# Lecture Notes: Designing a Minibinder Against an AhpC/TSA Family Protein

The target is an AhpC/TSA family protein from Ohtaekwangia; the sequence shown may be one domain of it.

Target sequence: MKNRSILLWVCVFAVTACNKPQETKTNEQPSTTIAANDLPAMTITSLDGNQFSAKNLTGKNIIIMFQPDCDHCQREAKQIGENIKAFKDYQLYFVSSATREELQKFASEYTLDKFSNVHFGSTSVNDVINTYGQIETPSIYIYDDRKLIQKFNGEVEISEVVKHL

Starting binder design, 80 residues: QEEKEEEELARRVKKEAGGFSYRFVKKLVKAYMKLQALKANQDQSQQSQQEEEQTEREYLFYLYSMPEEERERILRVLNQ

Structure prediction before any mutation:
Amino acid sequence: MKNRSILLWVCVFAVTACNKPQETKTNEQPSTTIAANDLPAMTITSLDGNQFSAKNLTGKNIIIMFQPDCDHCQREAKQIGENIKAFKDYQLYFVSSATREELQKFASEYTLDKFSNVHFGSTSVNDVINTYGQIETPSIYIYDDRKLIQKFNGEVEISEVVKHL
Amino acid sequence: QEEKEEEELARRVKKEAGGFSYRFVKKLVKAYMKLQALKANQDQSQQSQQEEEQTEREYLFYLYSMPEEERERILRVLNQ
């Protein structure tokens, strides 16, 4: 009974079999491409009070949306610290709607304030919602040259994150 | 008093929100109770509507920060 509908799908899939070598399409990138910027238009206030837009970040960046009062976030942060060498090419931004004082306390407690590539900052609830929508915490967003490479919504095994680094 | 009601509701919610601290649960409950009070108060002004909308955004932000299973249990408590 269902094979009639599947036959219509099969015709589409047959075309894809010939086109699977699209990973060999190295000419898809003329030098005239306009650089997309997937970074969030989110204002981050660092622990020293300096403000910047995440949109202006360059290079390899990871934004970790978190709450200091969240056990899932605490476990994820601990795993990141224990695996910090895997992140050596990335700047990590731990971002929260919590107060800067709460963020300082968390950074110290989890010994994340000793790494030069780890940064903490606050943002508003509205900026999070307007950029990332409603999210579980922690959420991890991996960027390479302003392109979103991978996103994780909710606590994830650190090995899964490292696969994309 | 309102603070006492807030504290009691927070204790009930905390039992279902094992992955979040009592301080976080209090933020969620405070937003929830404020939202209920704003809805009960009948708004006509733009200021009141904006406050209700902002309070709802905060409530949903805290609620959806939680995994679905915790969220479902918490909603069962809040809707009693």

All structures and binding outcomes described here were computed, and none was measured in a laboratory.

1. The first step combined two mutations in the binder: phenylalanine 24 to arginine, in helix 2, and leucine 60 to isoleucine, in helix 3. Phe24 had packed against the target's Gln67, while Leu60 had only grazed Gln134. The double mutant underperformed the parent sequence in silico, so neither change was kept. Arg24 hydrogen-bonded to Gln67 and formed a salt bridge with Asp69, and Ile60 packed on the target's Ile6 and Gln134. The modelled contacts looked richer, so they do not explain the result.

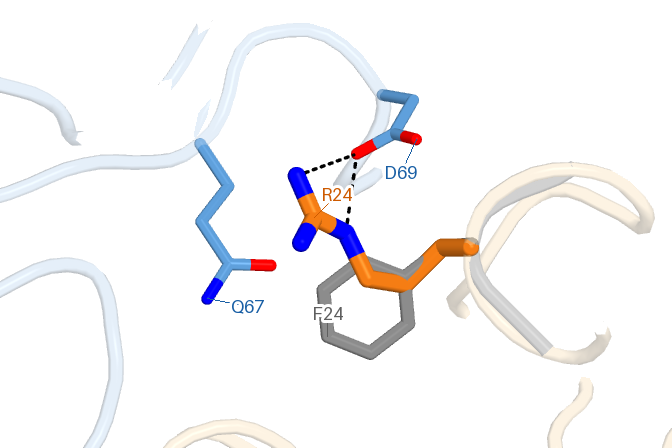
Phenylalanine 24 to arginine, with the old side chain gray, the new one orange and the target's Gln67 and Asp69 blue; the old binder is laid onto the new pose. Only one of the repeated predictions is pictured each time, with dashes for its possible hydrogen bonds; the discussion ignores those that don't recur across predictions.

2. Next came glycine 19 to asparagine, in a loop, and phenylalanine 61 to valine, in helix 3. Gly19 had made a backbone-to-backbone hydrogen bond with the target's Asp71; Phe61 had packed on Ser97, Val125, Val128 and Ile129. Predicted affinity decreased, and the parent sequence stayed as it was. Asn19 kept the backbone bond and touched His72, but Val61 reached only Val125 and Ile129. Valine is smaller than phenylalanine and has no ring, so lost packing at 61 is a likely contributor.

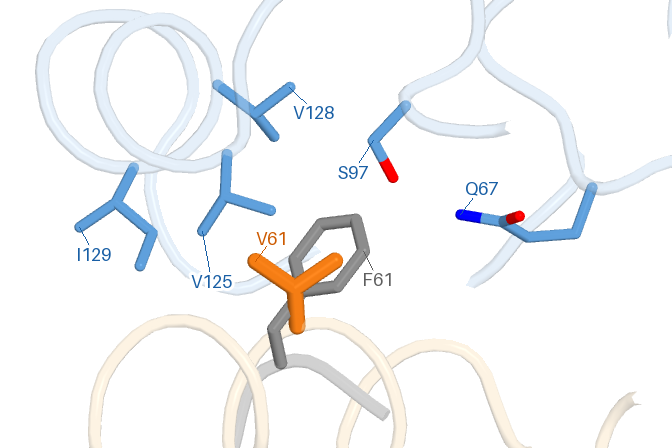
Phenylalanine 61 to valine, near the target's Gln67, Ser97, Val125, Val128 and Ile129.

3. This step paired phenylalanine 20 to leucine, in the loop before helix 2, with lysine 27 to arginine, within that helix. Phe20 had packed on the target's Cys70, and Lys27 had formed a salt bridge with Glu102. The pair was predicted to be deleterious and was dropped. Arg27 paired with both Asp69 and Glu102, yet Leu20 lost Cys70 and made only slight contact with Asp71. Losing the aromatic ring at 20 may have outweighed the extra charge pairing, though the two effects were not separated.

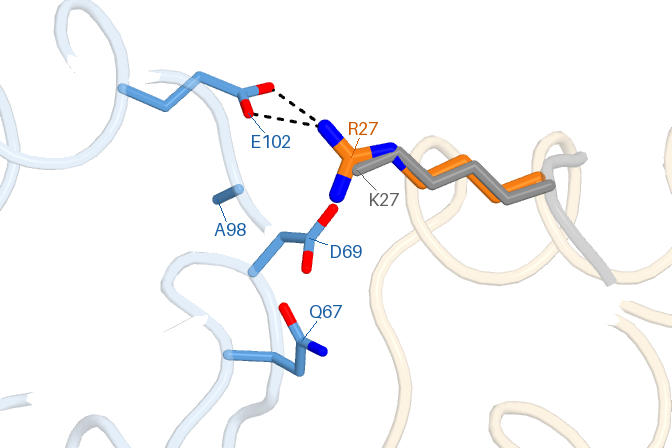
Lysine 27 to arginine, near the target's Gln67, Asp69, Ala98 and Glu102.

4. Arginine 23 to valine, in helix 2, was tried with leucine 60 to isoleucine, in helix 3. Arg23 had formed a salt bridge with the target's Glu102, and Leu60 had lightly touched Gln134. The double mutant came out behind in the prediction, leaving the parent sequence unchanged. Val23 packed on Asp69 instead, and Ile60 still made only light contact with Gln134. Elsewhere, Phe24 no longer packed on Gln67, nor Phe61 on Ser97. Uncharged valine cannot pair with Glu102, which may have been part of the cost.

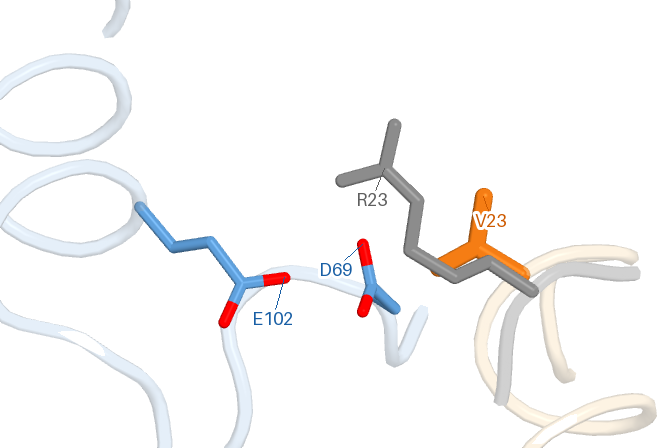
Arginine 23 to valine, near the target's Asp69 and Glu102.

5. Arginine 23 was changed again, this time to glutamine, together with serine 65 to phenylalanine, in helix 3. Arg23 had its salt bridge with Glu102; Ser65 had a backbone-to-backbone hydrogen bond with the target's Thr137. Predicted binding was far weaker, and both mutations were set aside. The model did not place this variant reliably, so its new contacts cannot be read. Phenylalanine is much bulkier than serine and may have crowded a site where the binder's backbone lies close to the target.

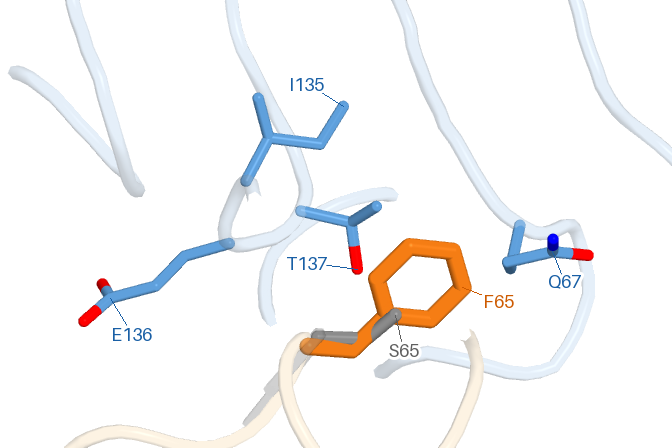
Serine 65 to phenylalanine, near the target's Gln67, Ile135, Glu136 and Thr137.

6. Two helix 3 mutations followed: glutamine 49 to arginine and phenylalanine 61 to histidine. Gln49 had no steady contact with the target, whereas Phe61 had packed on Ser97, Val125, Val128 and Ile129. The pair outperformed the parent sequence in silico, and both mutations were carried forward. His61 hydrogen-bonded to Gln67 and Ser97 while still packing on Ser97, Val125 and Val128; Arg49 remained without steady contact. Histidine is both aromatic and polar, which probably suits a site that mixes valines with polar residues.

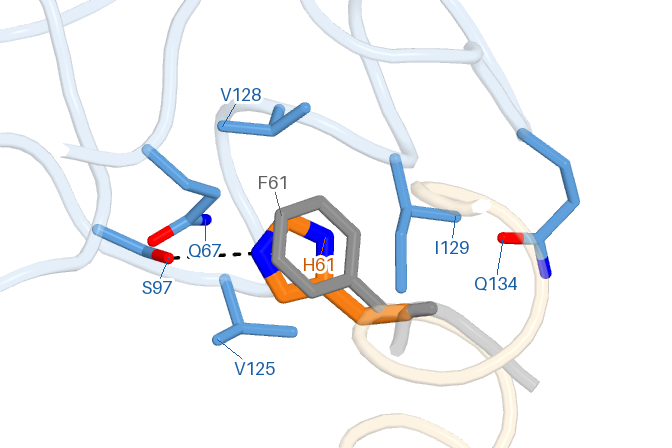
Phenylalanine 61 to histidine, near the target's Gln67, Ser97, Val125, Val128, Ile129 and Gln134.

7. Glycine 19 to histidine was then combined with histidine 61 to glutamine. Gly19 still held its backbone bond with Asp71, and His61 had the polar and packing contacts just described. The combination was predicted to be strongly deleterious, and the parent sequence was retained. No dependable pose emerged from which to read new contacts. Glutamine is polar but lacks an aromatic ring, a plausible weakness at 61, although the bulk added at 19 could equally have mattered.

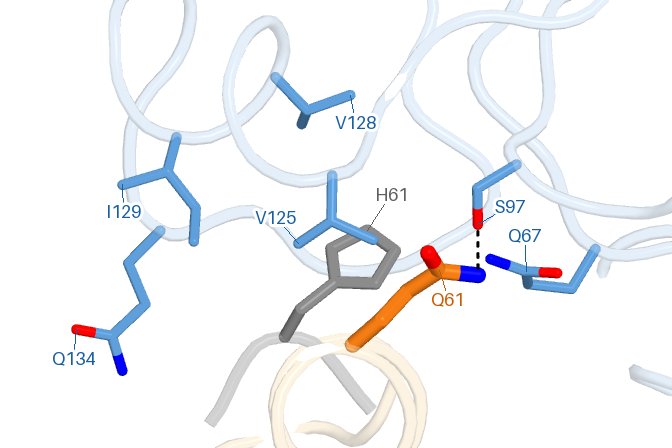
Histidine 61 to glutamine, near the target's Gln67, Ser97, Val125, Val128, Ile129 and Gln134.

8. Phenylalanine 24 to alanine was paired with arginine 71 to leucine, in helix 4. In the current parent sequence, Phe24 packed on the target's Gln67 and Asp69, while Arg71 had no steady contact. Predicted affinity decreased sharply, and neither mutation was adopted. The variant's placement was too uncertain to list contacts. Alanine is far smaller than phenylalanine, so lost packing at 24 is a reasonable suspect.

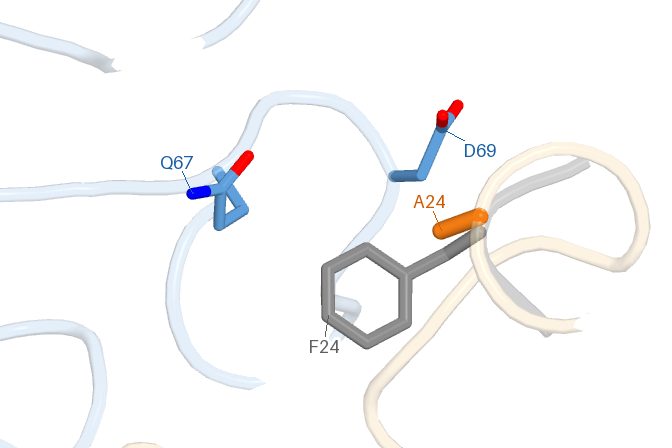
Phenylalanine 24 to alanine, near the target's Gln67 and Asp69, with the variant laid onto the earlier design's pose.

9. Histidine 61 to glutamine returned, now with tyrosine 64 to phenylalanine, also in helix 3. His61 had bonded to Gln67 and Ser97 and packed on the neighboring valines; Tyr64 had packed on Gln134. The double mutant came out far behind in the prediction and was not kept. Again, the modelled pose was unreliable. Both mutations remove something, the ring at 61 and the hydroxyl at 64, and their costs cannot be told apart here.

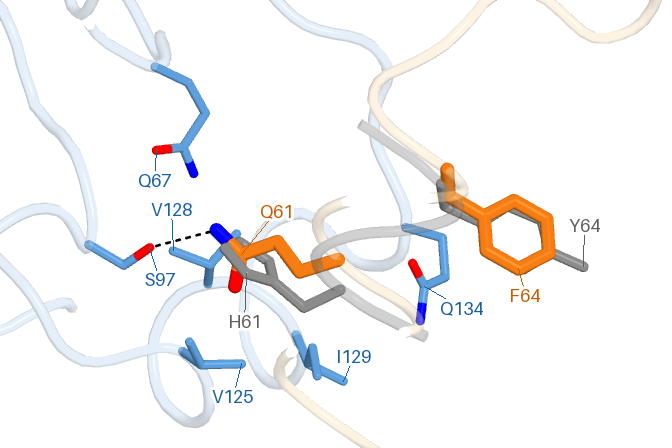
Histidine 61 to glutamine and tyrosine 64 to phenylalanine, near the target's Gln67, Ser97, Val125, Val128, Ile129 and Gln134.

10. Here phenylalanine 24 became leucine and leucine 60 became histidine. Phe24 had packed on Gln67 and Asp69, and Leu60 had made slight contact with Gln134. Predicted binding was weaker, so the parent sequence stood. Leu24 kept Asp69 but lost Gln67, His60 touched Gln134 no more firmly than before, and Ser21 lost its side-chain hydrogen bond to Asp69. Leucine is nonpolar but not aromatic, which may be why it did not fully replace phenylalanine.

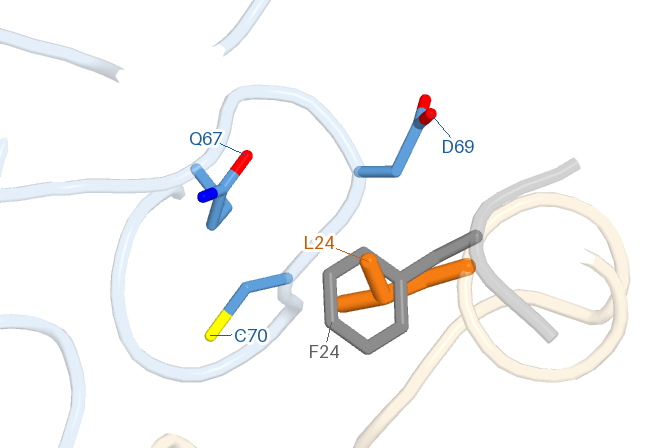
Phenylalanine 24 to leucine, near the target's Gln67, Asp69 and Cys70.

11. Attention moved to the loop before helix 4 and that helix's first turn, with proline 67 to alanine and glutamate 68 to arginine. Pro67 had packed on the target's His72 and Glu136; Glu68 had no steady contact. The change was predicted to be neutral, and the parent sequence was left alone. Ala67 only brushed His72 and Glu136, while Arg68 came lightly against Glu136. Opposite charges at 68 and 136 may have offset the packing lost at 67.

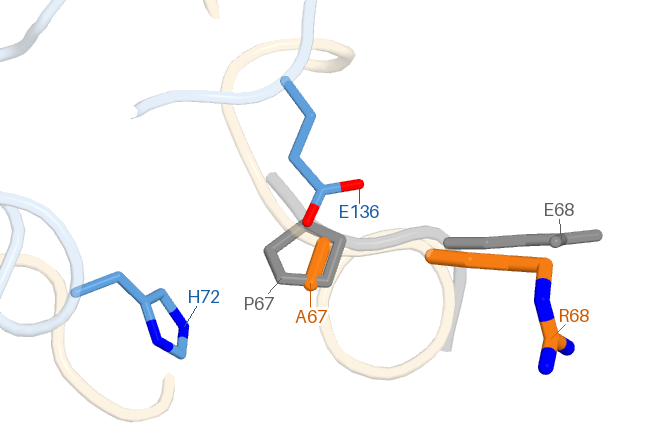
Proline 67 to alanine and glutamate 68 to arginine, near the target's His72 and Glu136.

12. Helix 2 received phenylalanine 24 to proline and lysine 27 to glycine. Phe24 had packed on Gln67 and Asp69, and Lys27 had its salt bridge with Glu102. The pair underperformed badly in silico and was discarded. No trustworthy pose was available for the variant. Proline and glycine both tend to destabilize helices, so the helix presenting these side chains may itself have suffered.

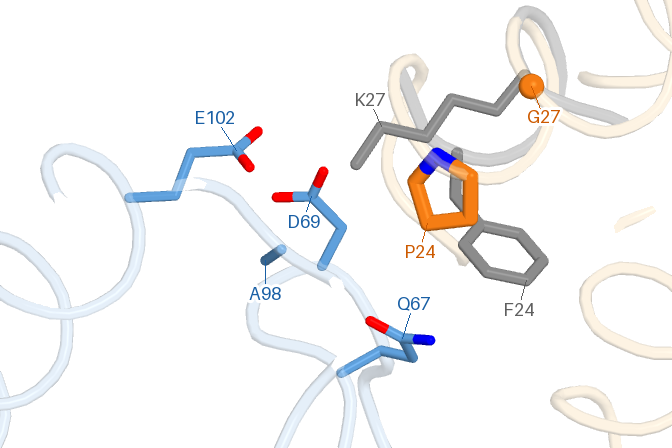
Phenylalanine 24 to proline and lysine 27 to glycine, near the target's Gln67, Asp69, Ala98 and Glu102.

13. Proline 67 to histidine was joined by arginine 71 to methionine, in helix 4. Pro67 had packed on His72 and Glu136, and Arg71 had no steady contact. The predicted effect was deleterious, and the parent sequence remained in place. His67 hydrogen-bonded to Glu136 but no longer packed on His72, and Met71 stayed free of steady contact. These changes do not clearly account for the drop, since alanine at 67 had also weakened the packing without a predicted penalty.

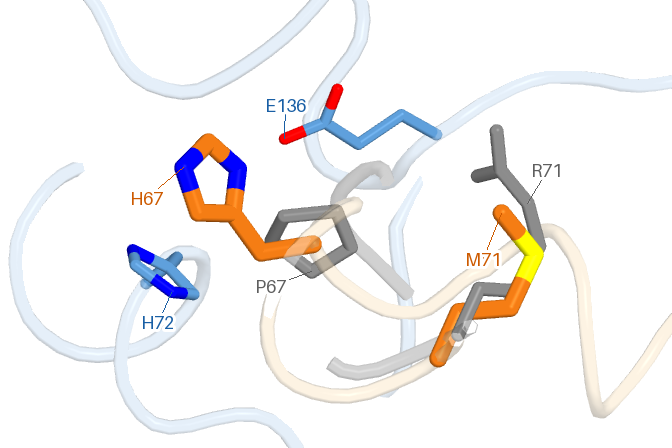
Proline 67 to histidine and arginine 71 to methionine, near the target's His72 and Glu136.

14. Phenylalanine 20 to tyrosine was tested with arginine 23 to leucine. Phe20 had packed on Cys70; Arg23 had packed on and formed salt bridges with Asp69 and Glu102. The prediction was neutral, so neither was carried forward. Tyr20 packed on both Cys70 and His72, and Leu23 kept only packing on Asp69. Lys27 gained a salt bridge with Asp69, which may have partly compensated for the charge lost at 23.

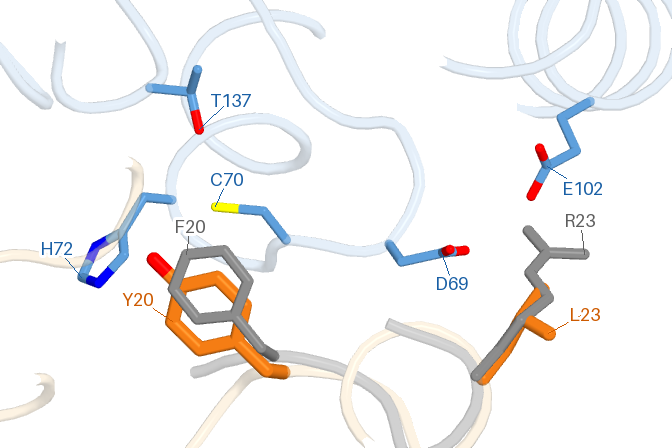
Phenylalanine 20 to tyrosine and arginine 23 to leucine, near the target's Asp69, Cys70, His72, Glu102 and Thr137.

15. Serine 21 to threonine, in the loop before helix 2, accompanied isoleucine 74 to valine, in helix 4. Ser21 had bonded to Asp69 through both backbone and side chain, and had packed on it; Ile74 had no steady contact. Predicted affinity increased, and both mutations entered the parent sequence. Thr21 preserved every Asp69 contact, Val74 still touched nothing steadily, and Phe20 gained packing on His72. Threonine keeps serine's hydroxyl and adds a methyl group, which may have helped at 21.

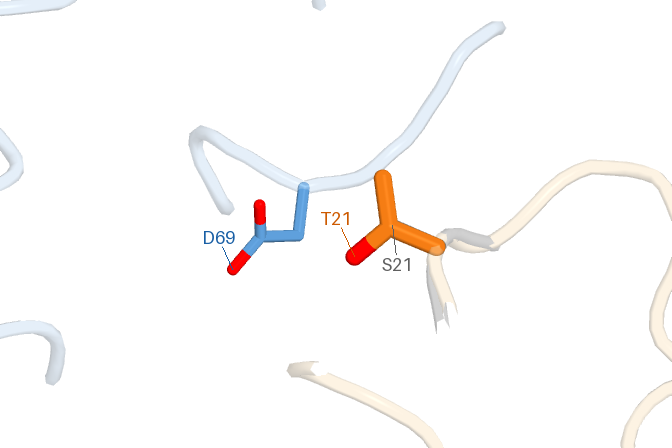
Serine 21 to threonine, near the target's Asp69.

16. Threonine 21 to isoleucine was combined with arginine 57 to alanine, in helix 3. Thr21 had its bonds to Asp69; Arg57 had hydrogen-bonded to Asn126 and Asn130 and packed on Ile129. Predicted binding was far weaker, and the parent sequence was unchanged. The model offered no reliable contacts for the variant. Isoleucine has no hydroxyl and alanine no polar group, so lost hydrogen bonding at either site, or both, is a likely cause.

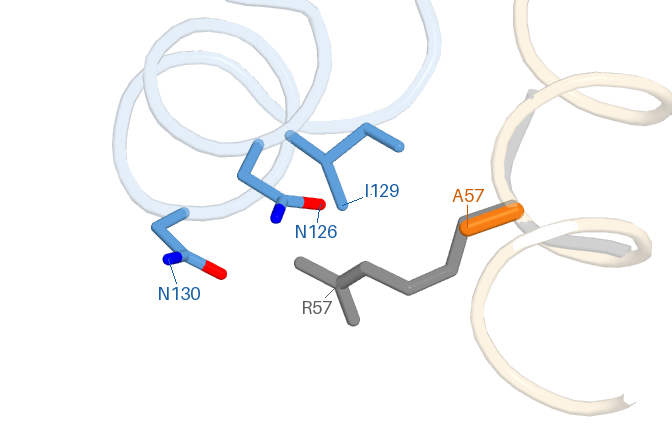
Arginine 57 to alanine, near the target's Asn126, Ile129 and Asn130, with the variant laid onto the earlier design's pose.

17. Glutamate 58 to valine, in helix 3, was paired with proline 67 to tyrosine. Glu58 had barely met the target's Val125, and Pro67 had packed on His72 and Glu136. The double mutant came out ahead in the prediction, and both mutations were carried forward. Val58 packed on Val125. Tyr67 packed on His72, Glu136 and Gly154, and its side chain hydrogen-bonded to the backbone of Glu155. Arg71 gained a salt bridge with Glu136, while Phe20 lost His72. Greater nonpolar contact at both sites probably contributed.

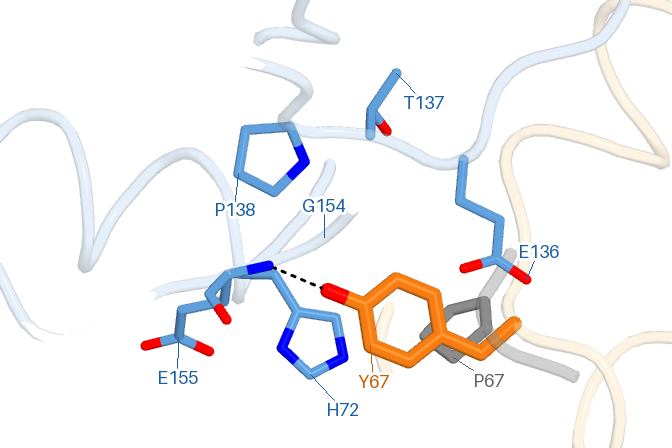
Proline 67 to tyrosine, near the target's His72, Glu136, Thr137, Pro138, Gly154 and Glu155.

18. Glutamate 2 to asparagine, in helix 1, was tried with threonine 21 back to serine. Glu2 had no steady contact, and Thr21 had its bonds to and packing on Asp69. The pair was predicted to be deleterious, and the parent sequence was kept. Ser21 retained the same kinds of contact with Asp69, but Arg71 lost its salt bridge with Glu136. The missing methyl group at 21 may have mattered, in line with step 15, though Glu2 changed too.

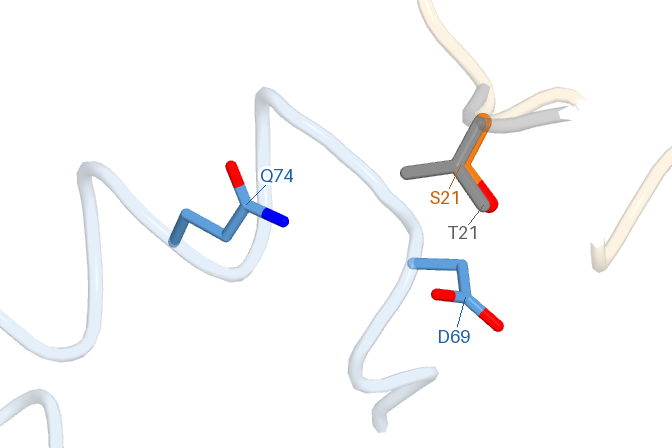
Threonine 21 to serine, near the target's Asp69 and Gln74.

The best design overall was the one from step 17. It carried arginine 49, histidine 61, threonine 21, valine 74, valine 58 and tyrosine 67, and was predicted to bind far better than the starting design.

Best design: QEEKEEEELARRVKKEAGGFTYRFVKKLVKAYMKLQALKANQDQSQQSRQEEEQTERVYLHYLYSMYEEERERVLRVLNQ

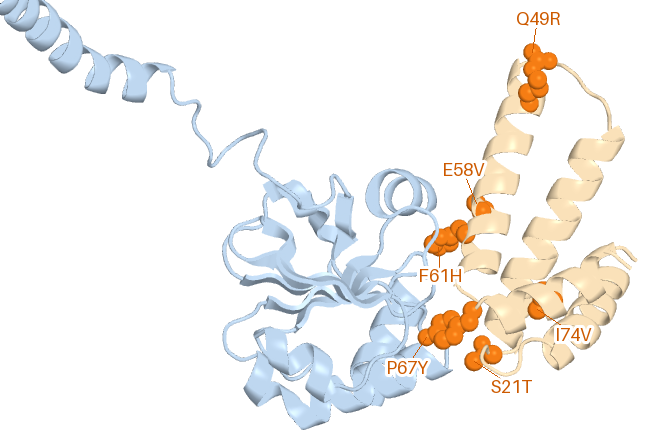
The whole final complex, with the target pale blue, the binder pale orange and the side chains that differ from the starting design shown as orange spheres.

**What this target wants from a binder**

The predictions favor an aromatic residue at 24, against Gln67 and Asp69: arginine, alanine, leucine and proline all fared worse there, always alongside another mutation. At 61, beside Ser97 and the valines, they favor histidine, which is both aromatic and polar, over phenylalanine, valine or glutamine. At 21 they favor a small side chain with a hydroxyl, threonine ahead of serine, facing Asp69. At 67 a large tyrosine did best, while alanine was neutral.

Positive charge at 23 and 27 suits acidic Asp69 and Glu102, but leucine at 23 was neutral alongside tyrosine 20, so that charge may be replaceable. An aromatic residue at 20 appears preferable to leucine. Arg57, with its bonds to Asn126 and Asn130, and Tyr64, against Gln134, are best kept, though neither was tested alone. Valine at 58 suits Val125.

The predictions advise against bulk at 65, side chains added at 19, and proline or glycine within helix 2. Because every step changed two residues, these lessons remain provisional.